# Side-chain swaps in a minibinder against a U32 family peptidase

The site on this bacterial U32 family peptidase posed a mixed chemical problem. Aromatic, aliphatic and proline side chains formed an oily patch, bordered by acids, amides and exposed backbone. A binder had to cover the patch while accommodating polar groups that would otherwise face water.

Target sequence: MENKIYIKMDPRDIIYLDNIMEGFDGLGIVSTGNPKTGEVYIHVTPDTRDEVLEILQNFPRPLVYSLDREGRGENSM

The starting design was a 68-residue minibinder that met the site with two helices and an N-terminal loop.

Starting sequence: QPRSLRDFAAALFRIVRRRVATQARQLRRQVRRGEVSADEAIERLTTTATRLFRKATILIRRLRRALQ

This is the structural model for those sequences.
């Protein structure tokens, strides 16, 4: 349902992700969750999701990503 | 999971190739419709390819420096 990818990475590396998304029009929009801890997410479309995932899967610096907000699915918060 | 600059570069270049191919198909349709000349279509496609490959190269070089 959501077209978001949730990412945790070194805060110093966020600029490179921004540069990639800016360099290719319509790929995705980076939004900051907590920039001091490296929590960000990317707004994608169904047409660009796989390309963005490919970039993240091949990113040459440590990061983790998830298609789910928390992975547990708590609904009552 | 092994991640290298080479794998990152390959991913970027796959994206560039895909976008250039998409524009080429659009320009071929426009030439068939008489909306664009063949010469103009070639110029536009060449400009796009050069720009996108240059952008990818710049991004790769920046990340290479960060990995040093």
């Amino acid at each position: 349902m959501e077209n978001k990818i949730y990412i945790k990475m070194d805060p110093r590396d966020i600029i490179y992700l921004d540069n990639i998304m800016e360099g290719f029009d319509g790929l995705g929009i980076v939004s900051t969750g907590n920039p001091k801890t490296g929590e960000v997410y990317i707004h994608v479309t169904p047409d660009t999701r796989d390309e963005v995932l490919e970039i993240l899967q091949n990113f040459p610096r440590p990061l983790v990503y998830s298609l789910d907000r928390e992975g547990r699915g708590e609904n009552s918060m | 999971q092994p991640r290298s600059l080479r794998d990152f570069a390959a991913a970027l270049f796959r994206i560039v190739r895909r976008r250039v191919a998409t524009q080429a198909r659009q320009l071929r349709r426009q030439v068939r419709r008489g909306e664009v000349s063949a010469d103009e279509a070639i110029e536009r496609l060449t400009t796009t390819a050069t720009r996108l490959f240059r952008k990818a190269t710049i991004l790769i070089r920046r990340l290479r420096r960060a990995l040093q």

All structures and binding outcomes described here were computed, not measured. Each candidate was made from the best design so far, called the reference, and compared with it. Swap positions always refer to the binder.

## R to G at position 19

In the first helix, R19 formed a salt bridge with target E51 and a hydrogen bond to the backbone of target D25. With glycine there, the binder's predicted hold loosened, and the swap was dropped.

G19 made no lasting contact with the target. Losing the polar links probably explained the decline, and glycine may also have destabilized the helix.

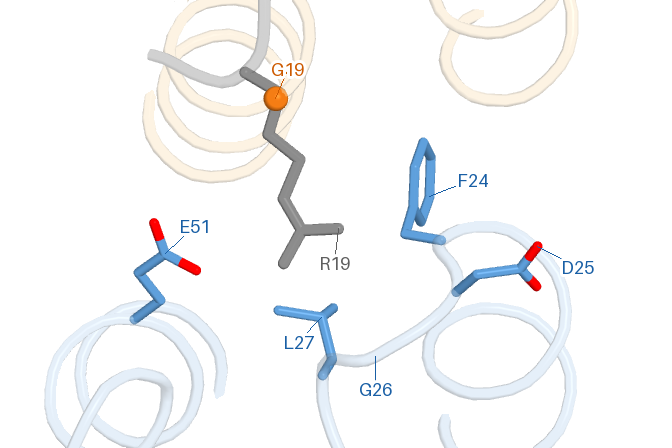
R to G at position 19, with the old side chain in gray, the new residue in orange and target F24, D25, G26, L27 and E51 in blue. These views use one predicted model apiece and draw its polar contacts as dashes; the text follows the consensus of the predictions, so the two can differ.

## D to A at position 7

D7, in the first helix, only grazed target N58. The predicted call on alanine was no real effect on binding, so the reference stood.

A7 packed against target N58, while elsewhere binder K55 lost its hydrogen bond to the backbone of target G23. The acid at position 7 appeared dispensable.

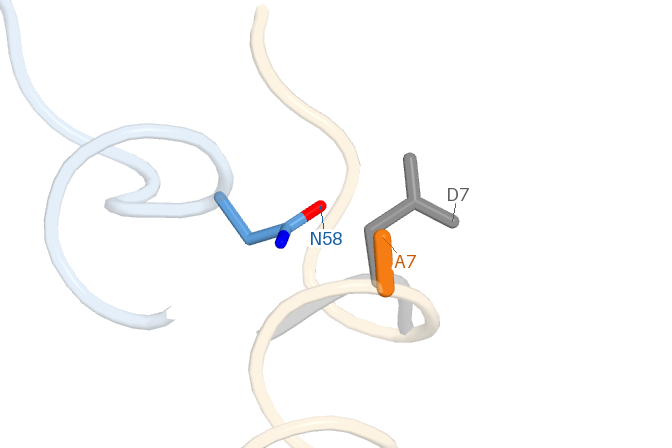
D to A at position 7, beside target N58.

## F to E at position 8

F8 reached from the first helix to target I20, N58, F59 and P60. Once it became glutamate, the predicted interaction was severely undermined, and the candidate was set aside.

The binder could no longer be placed reliably on the target, so no new contacts could be assigned. A charged carboxylate was probably too costly to bury in the largely nonpolar hollow that the ring had filled.

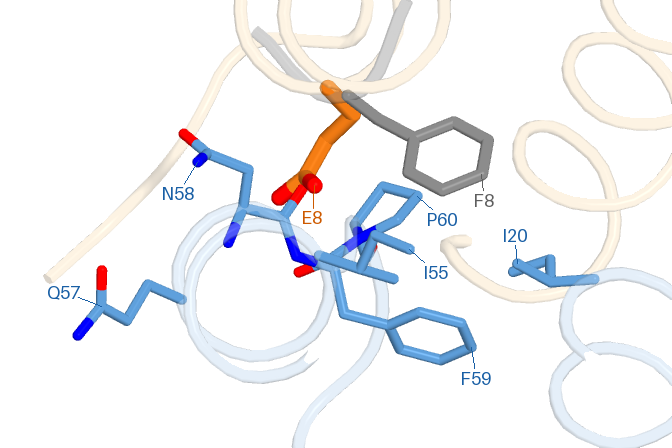
F to E at position 8, laid onto the earlier design's pose, with target I20, I55, Q57, N58, F59 and P60.

## D to E at position 7

This swap lengthened the acid that brushed target N58. With glutamate in place, the modelled hold was essentially unchanged, and the reference kept D7.

E7 remained at the fringe of target N58, suggesting that the extra reach found no useful partner.

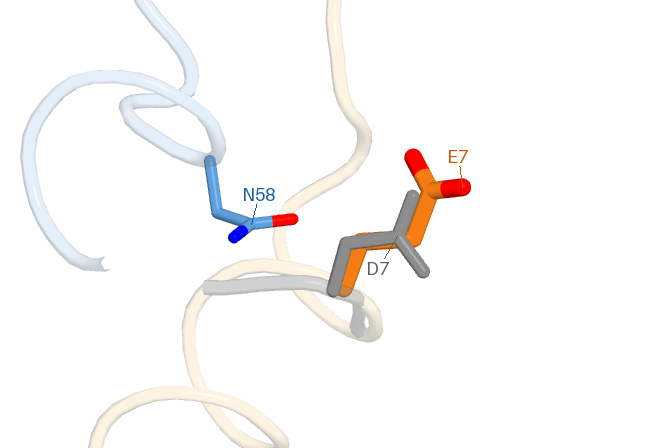
D to E at position 7, beside target N58.

## D to E at position 7 and A to K at position 56

D7 lay at the edge of target N58, and A56, in the second helix, lightly touched target F24. The predicted call on the pair was reduced binding, and neither swap was kept.

E7 still grazed target N58, and K56 found no stable partner. Binder L52 lost its packing against target F24, and binder K55 its hydrogen bond to target G23. Since E7 alone had been neutral, lysine was the likelier cause, perhaps because a long, charged side chain disturbed the fit around the target's ring.

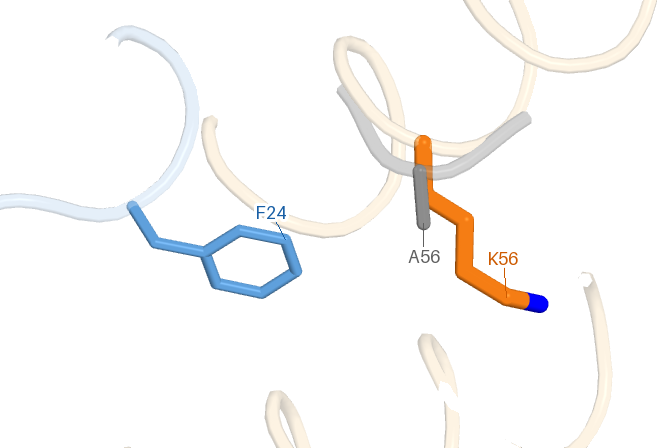
A to K at position 56, near target F24.

## L to Y at position 67

Near the end of the second helix, L67 rested against target P60 and R61. Once tyrosine replaced it, the predicted interaction was preserved at about the level of the reference, which stayed in place.

Y67 packed against target R61 but left P60. This peripheral position seemed to have room for a ring without profiting from it.

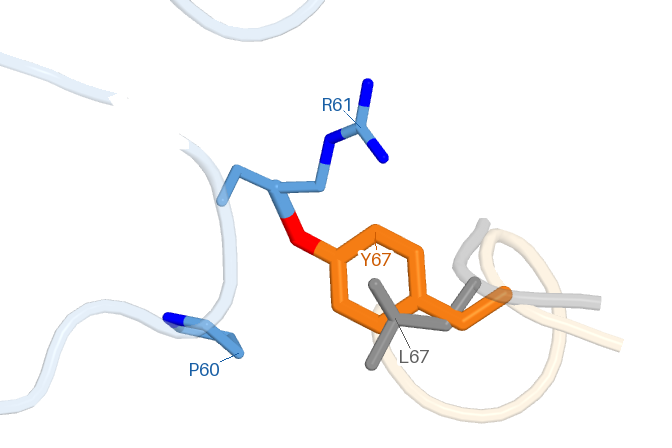
L to Y at position 67, with target P60 and R61.

## R to P at position 3

R3, in the N-terminal loop, lay against target N58. With proline there, the predicted hold tightened, and this candidate became the reference.

P3 kept the contact with target N58 and added target F59. Its compact ring probably suited this surface, and its restricted backbone may have lowered the cost of ordering the loop.

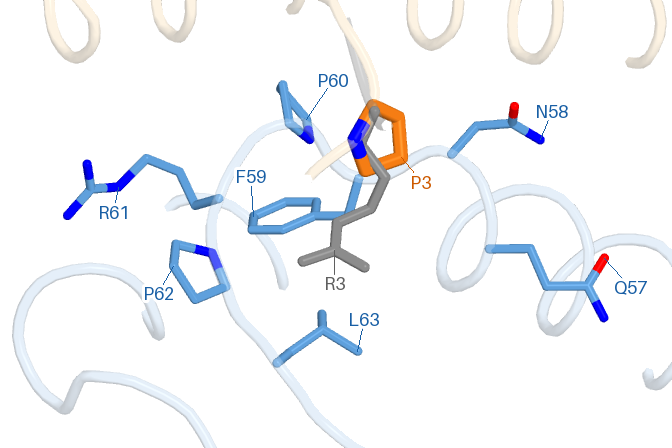
R to P at position 3, with the target stretch from Q57 to L63.

## R to E at position 6

R6 sat in the first helix with no persistent target contact. The predicted call on reversing its charge was no appreciable change in binding, so the swap was not adopted.

E6 was equally unengaged, which probably explained why either charge served.

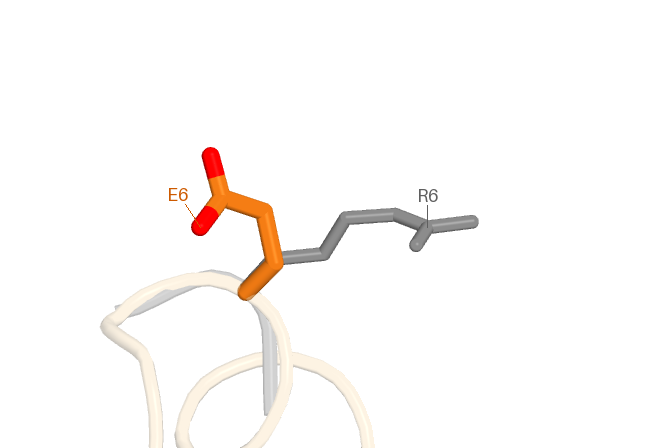
R to E at position 6, with no target residue near enough to be drawn.

## R to Q at position 19

In the reference, R19 bonded to the backbone of target D25, lay against L27 and paired with E51. Once glutamine took its place, the predicted interaction was undermined, and arginine was retained.

Q19 kept the backbone hydrogen bond and packed against target F24, but lost L27 and the salt bridge. Binder R18 also lost its bridge to target E54. Together with the glycine result, this suggested that arginine's charge and reach mattered beyond the hydrogen bond.

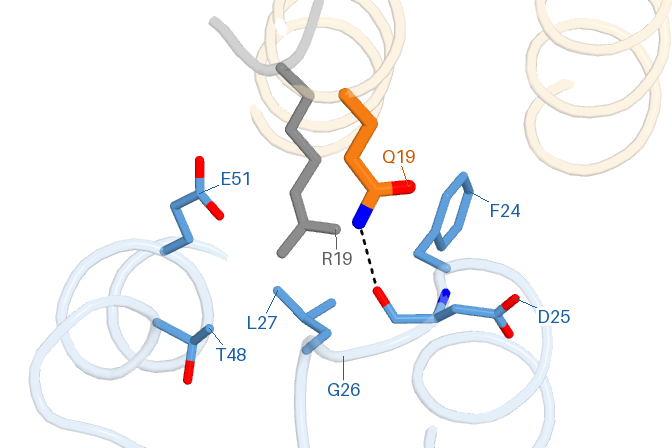
R to Q at position 19, with target F24, D25, G26, L27, T48 and E51.

## K to T at position 55

K55, in the second helix, packed against target G23. With threonine there, the computed hold tightened, and T55 joined P3 in the reference.

T55 touched the same glycine, so the contacts did not explain the gain. Possibly a short side chain covered this flat spot while giving up less freedom than lysine.

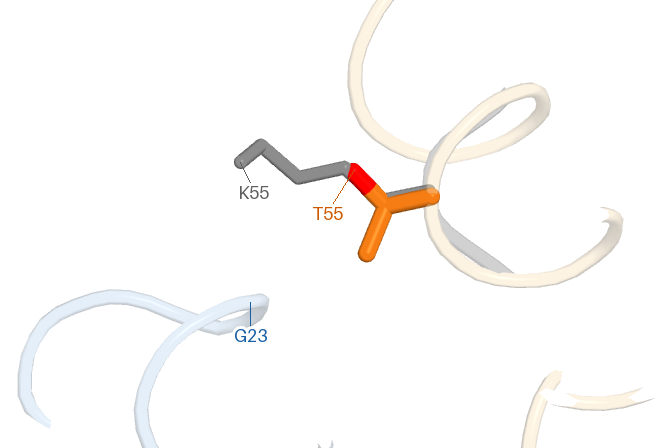
K to T at position 55, against target G23.

## I to V at position 15

I15, in the first helix, touched target F24, E51 and I55. The predicted call on valine was little effect on binding, and the reference stood.

V15 lost target E51 but kept F24 and I55. Those nonpolar contacts were apparently the useful ones, and the smaller branched side chain still made them.

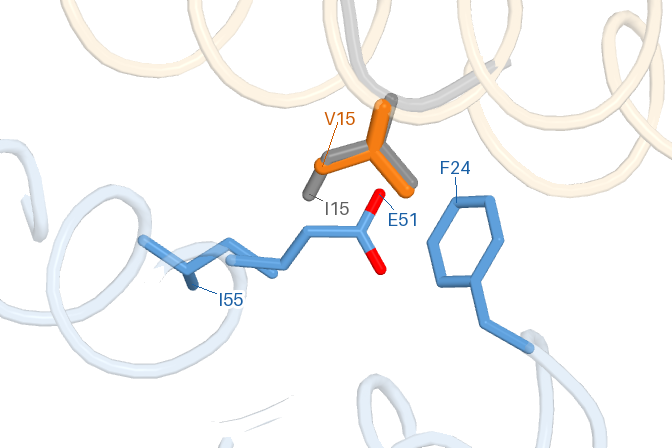
I to V at position 15, with target F24, E51 and I55.

## D to N at position 7

This swap removed the charge from the residue skimming target N58. Once it was made, the modelled interaction remained much as in the reference, which kept D7.

N7 stayed marginal, and binder P2 picked up contacts with target P60, R61 and P62 to no evident benefit. Alanine, glutamate and asparagine had all been tolerated, so position 7 seemed to contribute little.

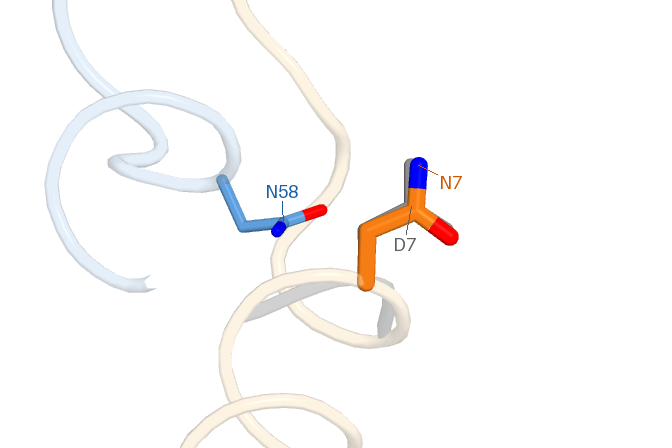
D to N at position 7, beside target N58.

## A to R at position 11

A11, in the first helix, sat against target E54 and N58. With arginine there, the predicted hold loosened sharply, and the swap was rejected.

R11 kept both contacts and even added a salt bridge to target E54. However, binder F8 shifted from target I20 to I55, binder L59 moved from target N19 to Y16, and binder A66 lost target Y16. The bulky side chain may have unseated the helices at a cost the bridge could not repay.

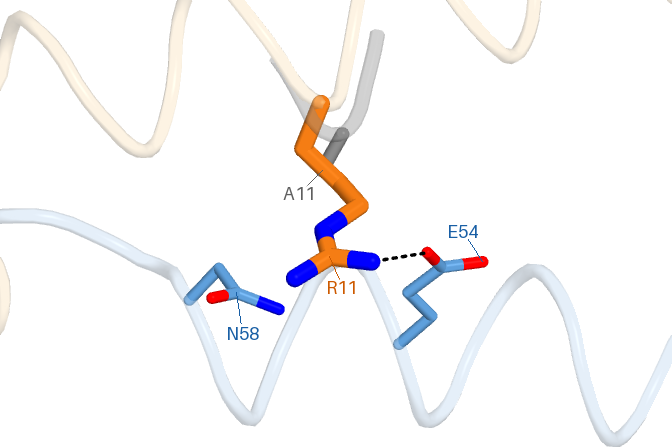
A to R at position 11, with target E54 and N58.

## A to L at position 11 and L to V at position 67

A11 touched target E54 and N58, while L67 touched target P60 and R61. The predicted call on these swaps was reduced binding, and neither was carried forward.

L11 added target I55, and V67 kept leucine's partners. Neither swap was tested alone, although crowding at position 11 would fit the arginine result.

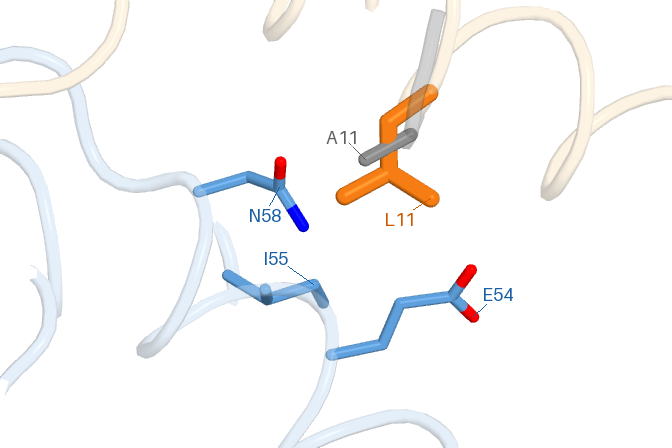
A to L at position 11, with target E54, I55 and N58.

## P to R at position 3 and A to R at position 66

P3 lay against target N58 and F59, and A66, in the second helix, against target Y16. Once both became arginine, the predicted interaction was roughly preserved, and the reference stayed.

R3 made no sustained contact. R66 formed salt bridges with target D10 and D13 and packed against Y16 and R61, but came close to the positive charges of target R12 and R61. It may have offset the loss of proline, though no candidate isolated its effect.

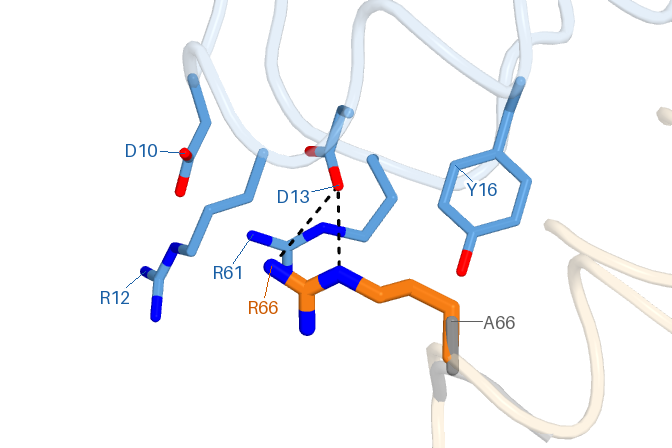
A to R at position 66, with target D10, R12, D13, Y16 and R61.

## L to F at position 5 and L to F at position 59

L5, in the first helix, just reached target P60, and L59, in the second, packed against target N19 and I20. With both changed to phenylalanine, the predicted hold loosened, and the pair was dropped.

F5 remained marginal, while F59 extended its contacts to target G23 and F24. The wider contact did not explain the decline. Either ring might have strained the fit.

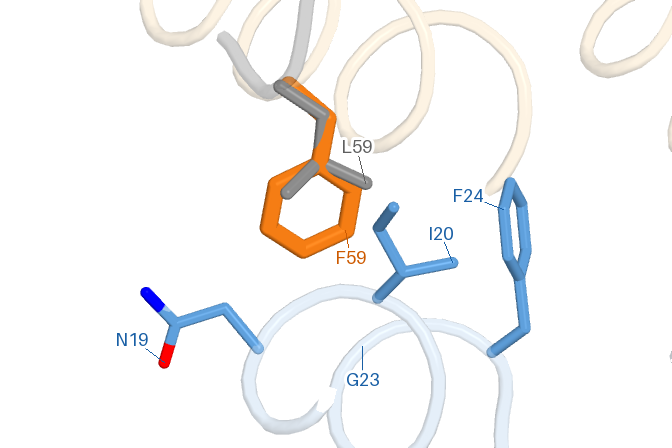
L to F at position 59, with target N19, I20, G23 and F24.

## P to L at position 2 and L to N at position 59

P2, in the loop, had no consistent target partner, while L59 touched target N19 and I20. The predicted call on this pair was enhanced binding, and the candidate became the reference.

L2 packed against target R61 and P62, and N59 kept only I20. Binder R51 gained a salt bridge to target D25, and binder T55 gained a hydrogen bond to the backbone of target G23 and packing against F24. Binder F8 and L12 lost target N58 and F24, respectively. Leucine may have anchored the loop, or asparagine may have let the second helix settle differently, but the credit could not be divided.

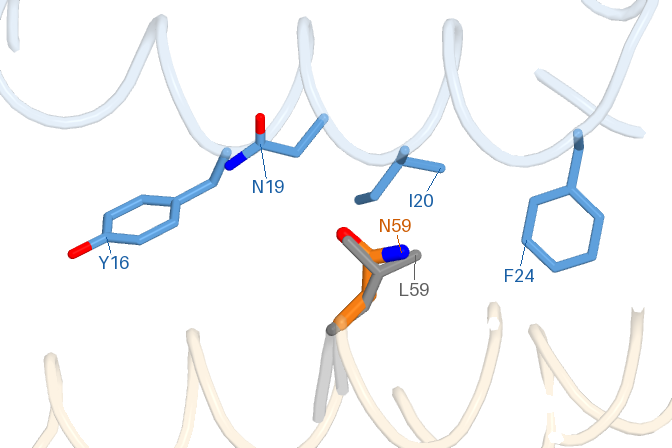
L to N at position 59, with target Y16, N19, I20 and F24.

## The design with L2, P3, T55 and N59

This last candidate was the best overall. It carried P to L at position 2, R to P at position 3, K to T at position 55 and L to N at position 59. Its predicted binding was far better than that of the starting design, and its interface was modelled with confidence.

Final sequence: QLPSLRDFAAALFRIVRRRVATQARQLRRQVRRGEVSADEAIERLTTTATRLFRTATINIRRLRRALQ

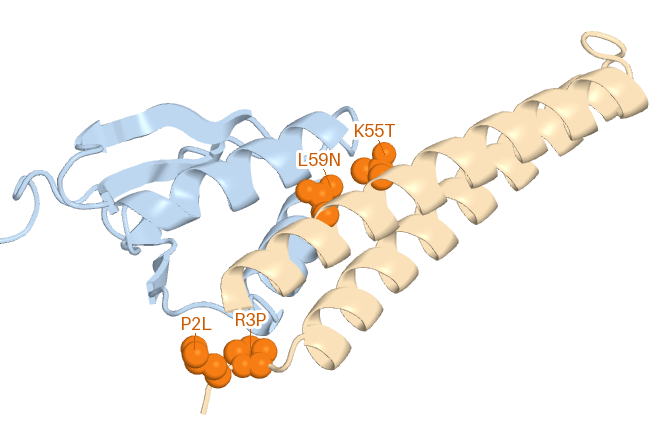
The whole final complex, with the target in pale blue, the binder in pale orange and side chains that differ from the start as orange spheres.

## What the predictions favored against this target

The predictions favored a nonpolar core built on binder F8, seated against target I20, F59 and P60. Binder L12, I15, V16 and L52 covered target F24 and I55 between them. Of these four, only position 15 was varied, and it accepted valine. Position 11 did best as a small alanine.

Along the acidic border, the predictions favored arginine at position 19, reaching target E51 and the backbone of D25. Binder R14, R18 and R51 also paired with target acids, though they were never swapped. At the edges, proline was favored at position 3 and threonine at 55, with leucine at 2 and asparagine at 59 supported only as a pair. Positions 6 and 7 tolerated every single swap tried, and position 67 accepted tyrosine.

The predictions argued against an acid at position 8, against giving up the arginine at 19, against bulk at 11 and probably against lysine at 56. An added salt bridge or a wider contact was not enough, by itself, to improve predicted binding.